# A minibinder interface on the sulfur relay protein TusB/DsrH

The starting design is a 63-residue helical minibinder that rests its first and third helices against the sulfur relay protein TusB/DsrH from Coprothermobacter. All structures and binding effects described here are computed, and none has been measured.

Target sequence: MSLIMVKFSPNGKMLNSLLFDAAMDGDDLLLIQDGVLYAVAKPELVDELKERGVNVYACKDDLIARGYDPSTVNANVVDYEGIVDLIEKNPKIIS

Starting design: SDAEYDQATAILAEVEAGNLSLDELKEKLSEMKQLLKNSKDSLLRRIFREMVKYINSEIAKAQ

Predicted complex (target, then binder):
């Protein structure tokens, strides 16, 4: 079980695509900063990850800061305390 | 560990930049395969396997 943190937007690096392909059942995947745009712009990708058994999270404050309504995304919305909890429960973190 | 991941992401960045010759791409593939072989972390192994696949696709384009 691992935490994968995605910080760059969909128009960003090949690394994001490789991380999404590597994620598997039981992994936590956290969208923060510009990475929250995946939950808005790529909802089918979020659904695919969830079907694979990945727990997908999006930072509430980063969504609000970018003008999005957190209630409209299909990821699990977390505040900063929830993010700390994710970091603490995962022995391996990739960013 | 973090050192293995940093090495792998540096290799990825060089390949992604698109300035490597075929011989240089093959050298990067070998380096990435060595990282994959040596890694004990299941997540890192999955990530490195995806990176190997990507580098192989870049080699195919260069041939």
């Amino acid at each position: 079980m691992s935490l994968i943190m995605v910080k760059f937007s969909p128009n960003g690096k090949m690394l994001n695509s490789l991380l999404f392909d590597a994620a598997m059942d039981g992994d936590d995947l956290l969208l923060i900063q510009d990475g929250v745009l995946y939950a808005v712009a790529k909802p089918e990708l979020v659904d695919e990850l969830k079907e694979r058994g990945v727990n997908v999270y999006a930072c509430k404050d980063d969504l609000i800061a970018r003008g999005y309504d957190p209630s409209t995304v299909n990821a699990n919305v977390v505040d900063y305390e929830g993010i700390v909890d994710l970091i603490e429960k995962n022995p391996k973190i990739i960013s | 560990s973090d050192a293995e991941y940093d090495q792998a992401t540096a290799i990825l960045a060089e390949v992604e930049a698109g300035n490597l010759s075929l011989d240089e791409l093959k050298e990067k593939l070998s380096e990435m395969k060595q990282l994959l072989k040596n890694s004990k972390d299941s997540l890192l192994r999955r990530i490195f396997r995806e990176m190997v696949k990507y580098i192989n696709s870049e080699i195919a384009k260069a041939q």

On binder helix 1, Tyr5 lies against target Ile94, while Thr9 and Leu12 cover a helical patch formed by target Met14, Leu15 and Leu18. Binder Glu16 hydrogen bonds to the backbone of target Met14, and Asp41, in a binder loop, forms a salt bridge with target Lys92.

On helix 3, Leu43, Leu44 and Ile47 gather around Ile94 in a target strand. Binder Arg46 pairs with target Asp27, binder Glu50 sits near target Asp21, and binder Tyr54 touches target Met14.

Each mutant is made from the best design so far, called the parent sequence, and compared with it. Substitutions carry forward only where stated.

## The target's Asp21 patch and Lys92 edge

Predicted binding after L12F and E50F is far weaker. In the parent sequence, Leu12 touches target Met14, Leu15 and Leu18, and Glu50 touches target Leu18, Asp21 and Ala22. The mutant cannot be placed reliably. Two new rings may crowd the surface around Leu18, but neither can be blamed individually.

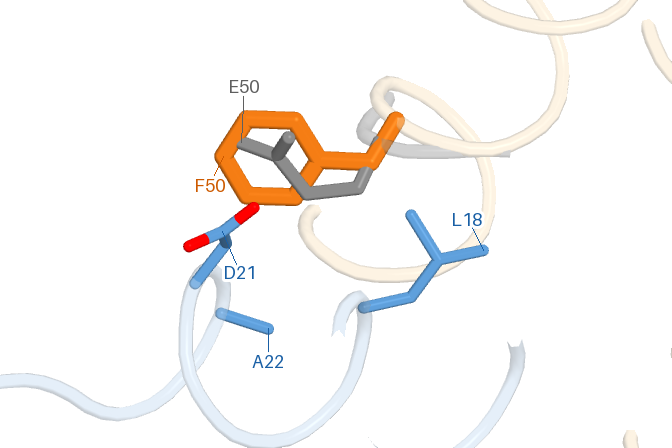
E50F beside target Leu18, Asp21 and Ala22, with the old side chain gray, the new one orange and target residues blue. Dashes in these pictures mark polar contacts in a single prediction; the text counts only contacts that most of the models share.

The A13N mutant is predicted to bind about as strongly as the parent sequence, and it is not kept. Neither alanine nor asparagine at this helix 1 position makes a lasting target contact, which probably explains the indifference.

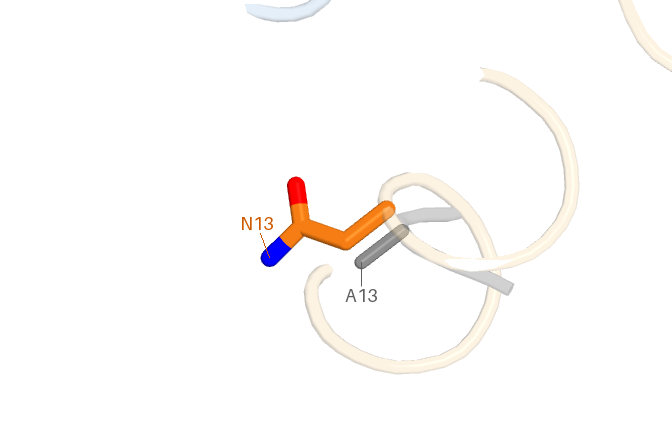
A13N, with no target residue close enough to be drawn.

With E50I, the binder is expected to associate less readily. Isoleucine removes a negative charge from beside target Asp21, which looks helpful, yet the contacts with target Leu18, Asp21 and Ala22 give way to an uncertain binding mode. Isoleucine branches close to the backbone, and that shape may fit this helical site poorly.

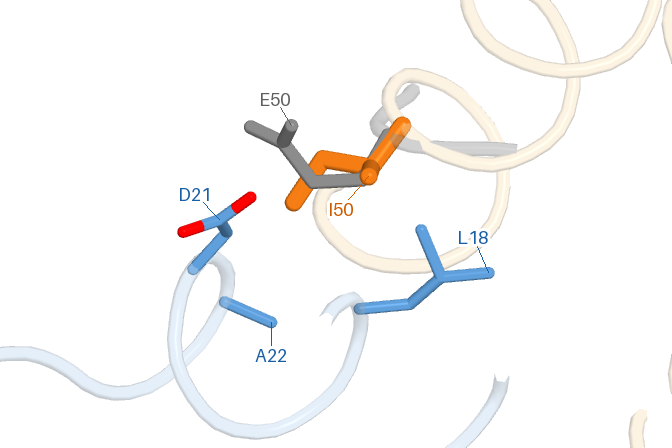
E50I with target Leu18, Asp21 and Ala22.

If the binder takes on A8G and L44D, its predicted engagement is enhanced, and both substitutions join the parent sequence. Position 8 on helix 1 has no steady contact before or after. Position 44 trades a hydrophobic contact with target Ile94 for a salt bridge with target Lys92, and binder Tyr5 gains a hydrogen bond to the backbone of target Ser95. These polar links plausibly help, although the share of each substitution is unknown.

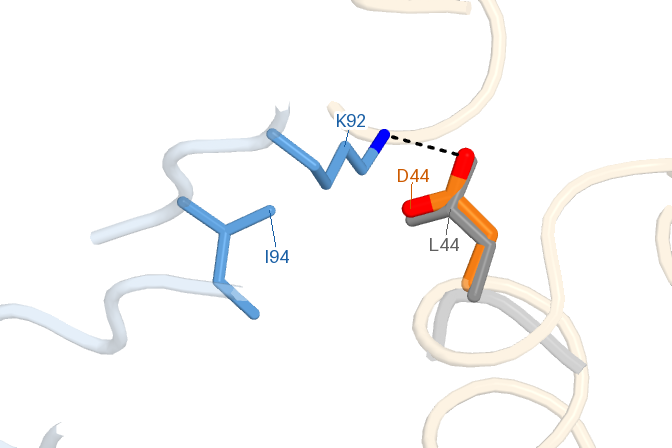
L44D with target Lys92 and Ile94.

## Helix 3 and the contacts around target Ile94

Set against the parent sequence, the L43M and R46K mutant shows far inferior modelled binding. Binder Leu43 normally nestles against target Ile4 and Ile94. Arg46 hydrogen bonds to the backbone of target Ala22, leans on Met24 and pairs with Asp27. No dependable complex emerges for the mutant. Lysine keeps the charge but may not reproduce arginine's spread of hydrogen bonds, and the flexible methionine could also contribute.

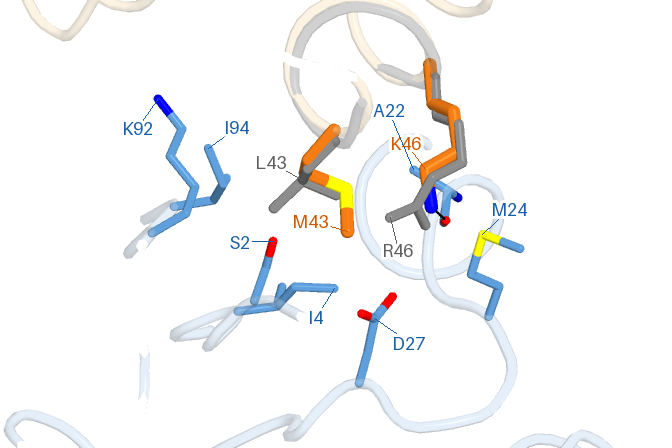
L43M and R46K among target Ile4, Ala22, Met24, Asp27 and Ile94.

Computed binding after Y5F and L43F is weaker. Phe5 still touches target Ile94 but loses the hydrogen bond to Ser95. Phe43 keeps leucine's partners and also reaches target Leu19, Ala22 and Lys92, while binder Ile47 shifts from target Ile94 to Leu18. The wider contact apparently fails to offset the lost bond or the rearrangement.

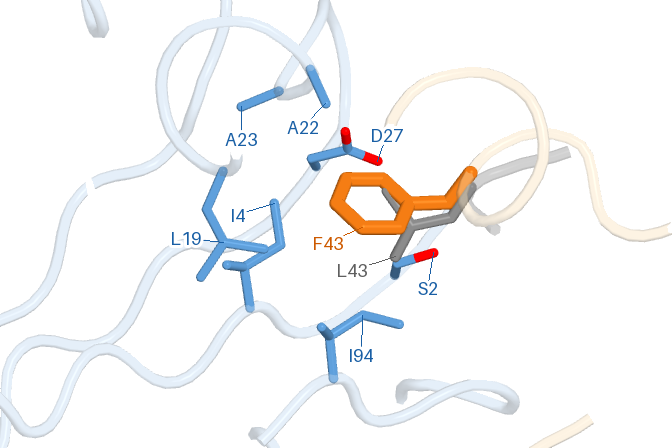
L43F near target Ile4, Leu19, Ala22 and Ile94.

The mutant carrying R46I and E50I is predicted to be a much weaker binder, with no well-defined position on the target. Isoleucine cannot supply Arg46's polar links to target Ala22 and Asp27. That loss probably compounds the effect of E50I, already unfavorable alone.

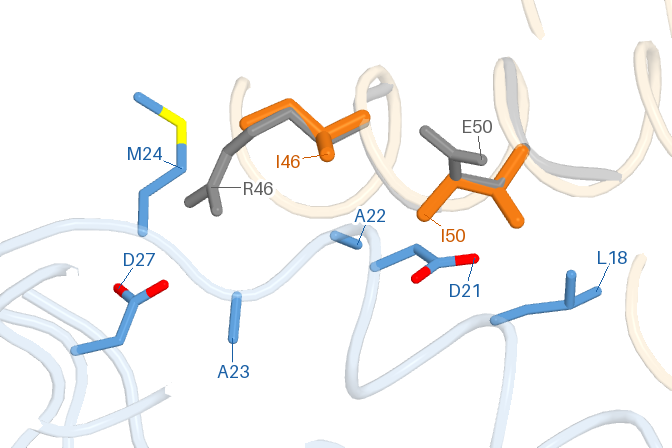
R46I and E50I laid onto the earlier design's pose, near target Leu18, Asp21, Ala22, Met24 and Asp27.

With Y5L and I47F, the binder is expected to associate far less readily. In the parent sequence, Tyr5 meets target Ile94 and Ser95, and Ile47 meets target Leu19 and Ile94. The mutant's contacts are too uncertain to read. Removing the tyrosine, adding bulk at position 47, or both could disturb the fit around Ile94.

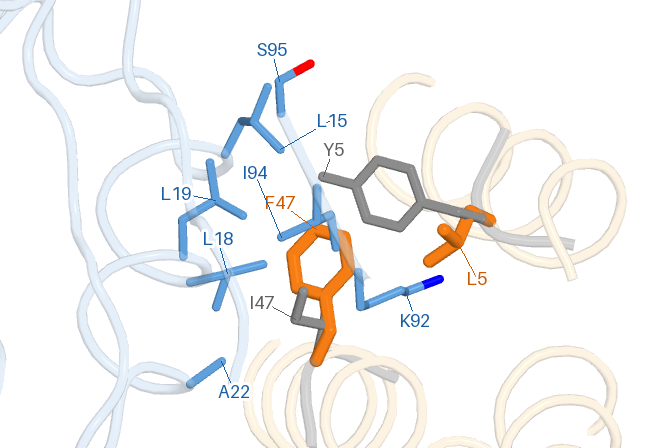
Y5L and I47F with target Leu15, Leu19, Ala22, Ile94 and Ser95.

If the binder takes on I47S, its modelled engagement is severely impaired. The hydrophobic contact with target Leu19 and Ile94 has no reliable counterpart in the mutant. Serine is probably too small and polar for this greasy surface.

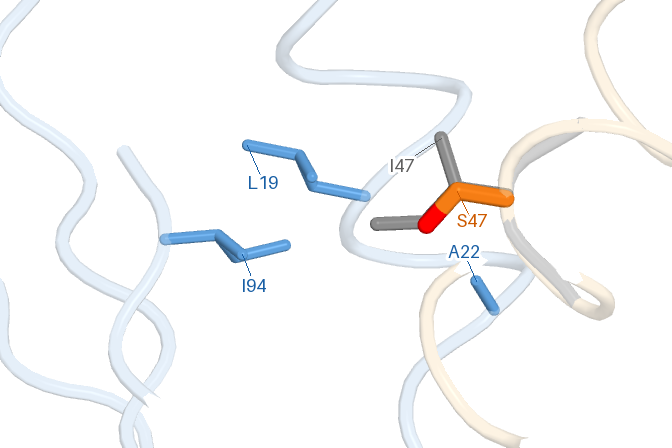
I47S laid onto the earlier design's pose, with target Leu19, Ala22 and Ile94.

Predicted engagement by the I47Y mutant wanes sharply, and no convincing bound arrangement is found. Tyrosine is likely too bulky for the space beside target Leu19 and Ile94. Together with serine, it suggests that the site needs a compact, nonpolar side chain.

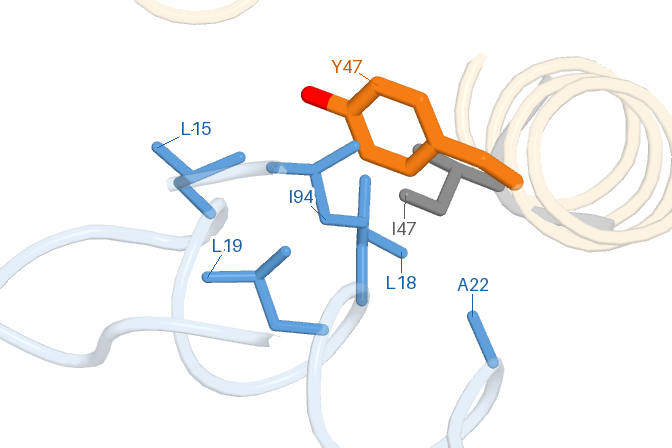
I47Y among target Leu15, Leu18, Leu19, Ala22 and Ile94.

## The target's helical face and its borders

Against the parent sequence, the E50L mutant shows superior computed binding, and the substitution is kept. Leu50 retains glutamate's contacts with target Leu18, Asp21 and Ala22 without placing a like charge near Asp21. Isoleucine also removes that charge, so shape presumably matters too: leucine branches farther from the backbone and sits more comfortably in a helix.

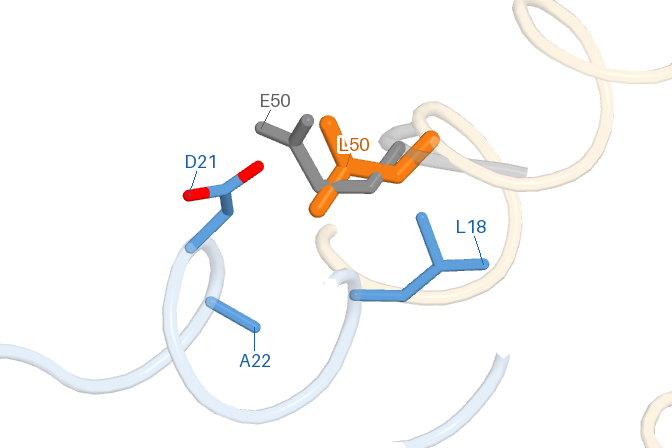
E50L with target Leu18, Asp21 and Ala22.

Predicted binding after Y54D is far weaker. Both side chains reach from helix 3 to target Met14, so the contact partners alone do not explain the drop. A short, charged aspartate is probably a poor substitute for a broad ring against methionine.

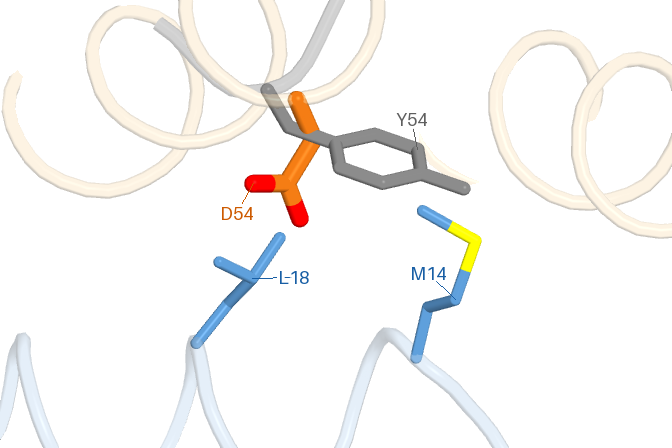
Y54D with target Met14 and Leu18.

The E16S and Y54I mutant is modelled as a much weaker binder. In the parent sequence, Glu16 touches target Lys13 and Met14 and hydrogen bonds to the Met14 backbone, while Tyr54 rests on the same methionine. The mutant settles into no clear orientation. Shortening both side chains may release this end of the interface, though their effects cannot be separated.

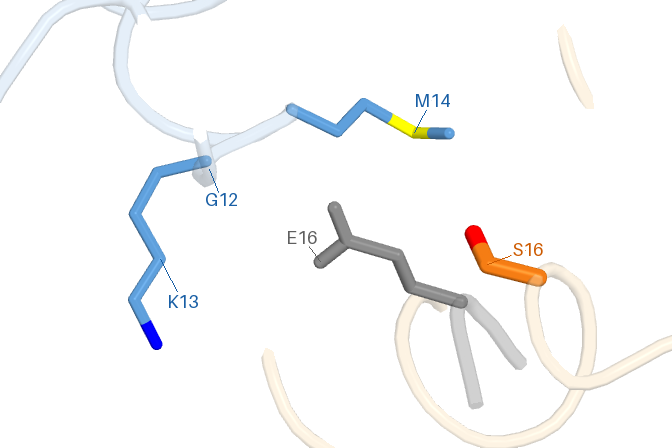
E16S with target Gly12, Lys13 and Met14.

With L43F and R46F, the binder is expected to associate far less readily, and its placement becomes unreliable. Phe46 cannot replace arginine's bonds to target Ala22 and Asp27, and Phe43 adds bulk where leucine meets target Ile4 and Ile94. Either could be responsible.

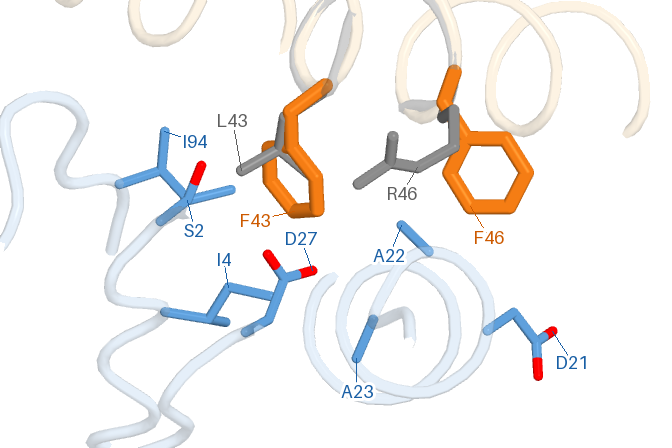
L43F and R46F laid onto the earlier design's pose, near target Ile4, Ala22, Asp27 and Ile94.

If the binder takes on T9V and A13N, its predicted engagement is enhanced, and both carry forward. Val9 touches target Leu15 as threonine does, but offers a methyl group in place of a hydroxyl. Asn13 still has no lasting contact. Since A13N alone makes little difference in the starting design, the better hydrophobic match at position 9 is the likelier cause.

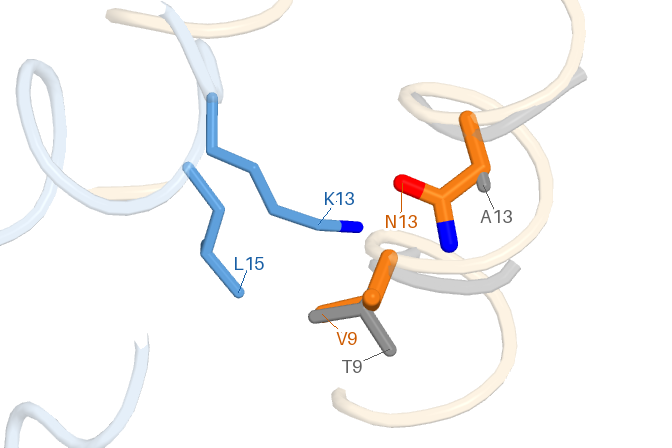
T9V and A13N with target Lys13 and Leu15.

## Around target Leu19, Ile94 and Ser95

Computed engagement by the I47V mutant strengthens, and valine enters the parent sequence. Ile47 sits against target Leu19, Ala22 and Ile94, whereas Val47 only grazes them. The contacts do not explain the gain. One possibility is that a slightly smaller, still nonpolar residue lets its neighbors seat better.

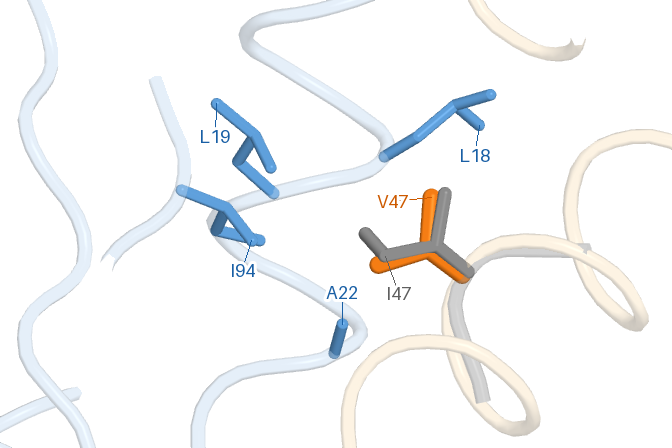
I47V with target Leu18, Leu19, Ala22 and Ile94.

Compared with the parent sequence, the Y5R mutant shows far inferior predicted binding. Tyr5 lies on target Ile94 and bonds to the Ser95 backbone, while the mutant yields no trustworthy complex. A flexible, charged arginine probably cannot stand in for the rigid ring.

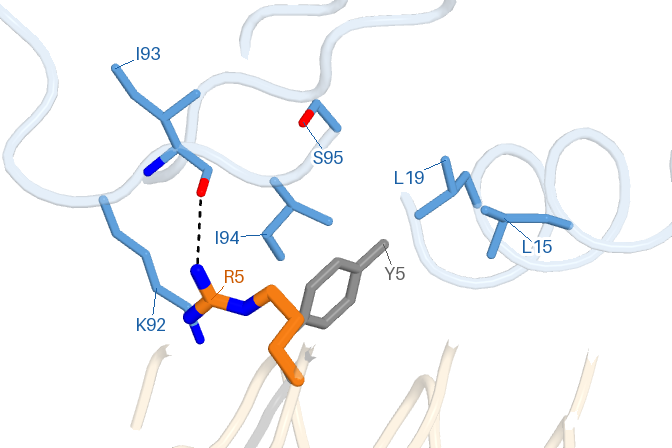
Y5R near target Leu15, Leu19, Lys92, Ile94 and Ser95.

Modelled binding after Y5F is weaker. Phe5 preserves the contact with target Ile94 but loses the hydrogen bond to the Ser95 backbone. Only the hydroxyl differs, so that bond appears useful, and its loss may account for some of the earlier result with Y5F and L43F.

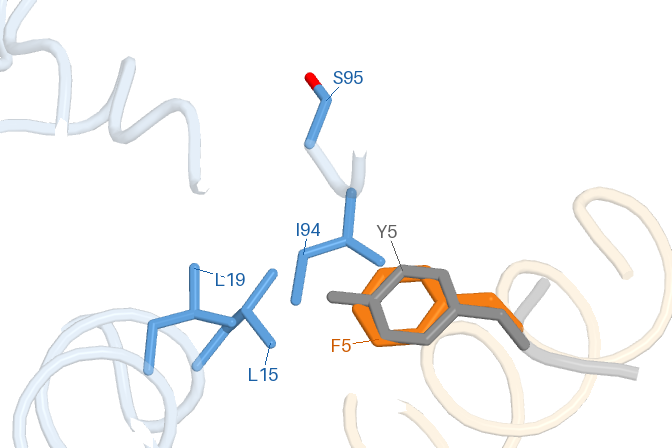
Y5F with target Leu15, Leu19, Ile94 and Ser95.

## The whole interface

The best design carries A8G, T9V, A13N, L44D, I47V and E50L. It is predicted to bind far better than the starting design, through a confidently modelled interface in which binder Met51 also touches target Leu18.

Final design: SDAEYDQGVAILNEVEAGNLSLDELKEKLSEMKQLLKNSKDSLDRRVFRLMVKYINSEIAKAQ

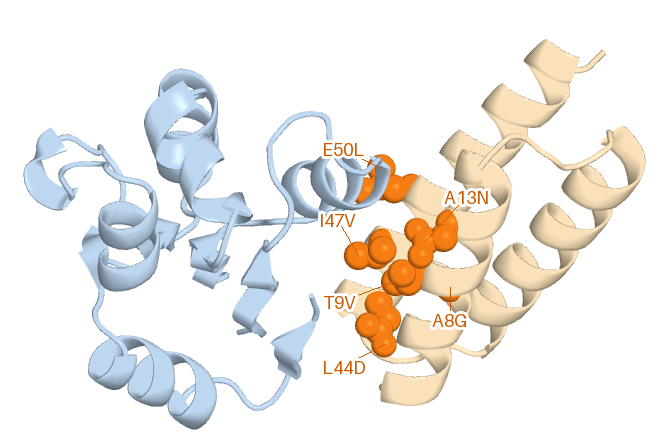
The final complex, with the target pale blue, the binder pale orange and side chains that differ from the start as orange spheres.

## What the target wants from a binder

The predictions favor nonpolar cover for the target's helical face: binder Val9 and Leu12 over Leu15, binder Leu12, Leu50 and Met51 around Leu18, and binder Tyr54 on Met14. Leucine suits position 43, against target Ile4 and Ile94, and valine is the best residue tried at position 47.

They also favor specific polar links around that hydrophobic center. Binder Tyr5, Glu16 and Arg46 hydrogen bond to the target backbone at Ser95, Met14 and Ala22, respectively. Arg46 also pairs with target Asp27, and binder Asp41 and Asp44 pair with target Lys92. The evidence at binder positions 12, 16, 43, 44 and 46 comes only from double mutants, and Asp41 and Met51 are never varied.

The predictions disfavor replacing Tyr5, putting serine or an aromatic ring at position 47, and putting aspartate at position 54. At position 50, beside target Asp21, leucine is preferred to glutamate while isoleucine fares worse than either, so relieving the charge repulsion appears to pay only when the new side chain also has a suitable shape.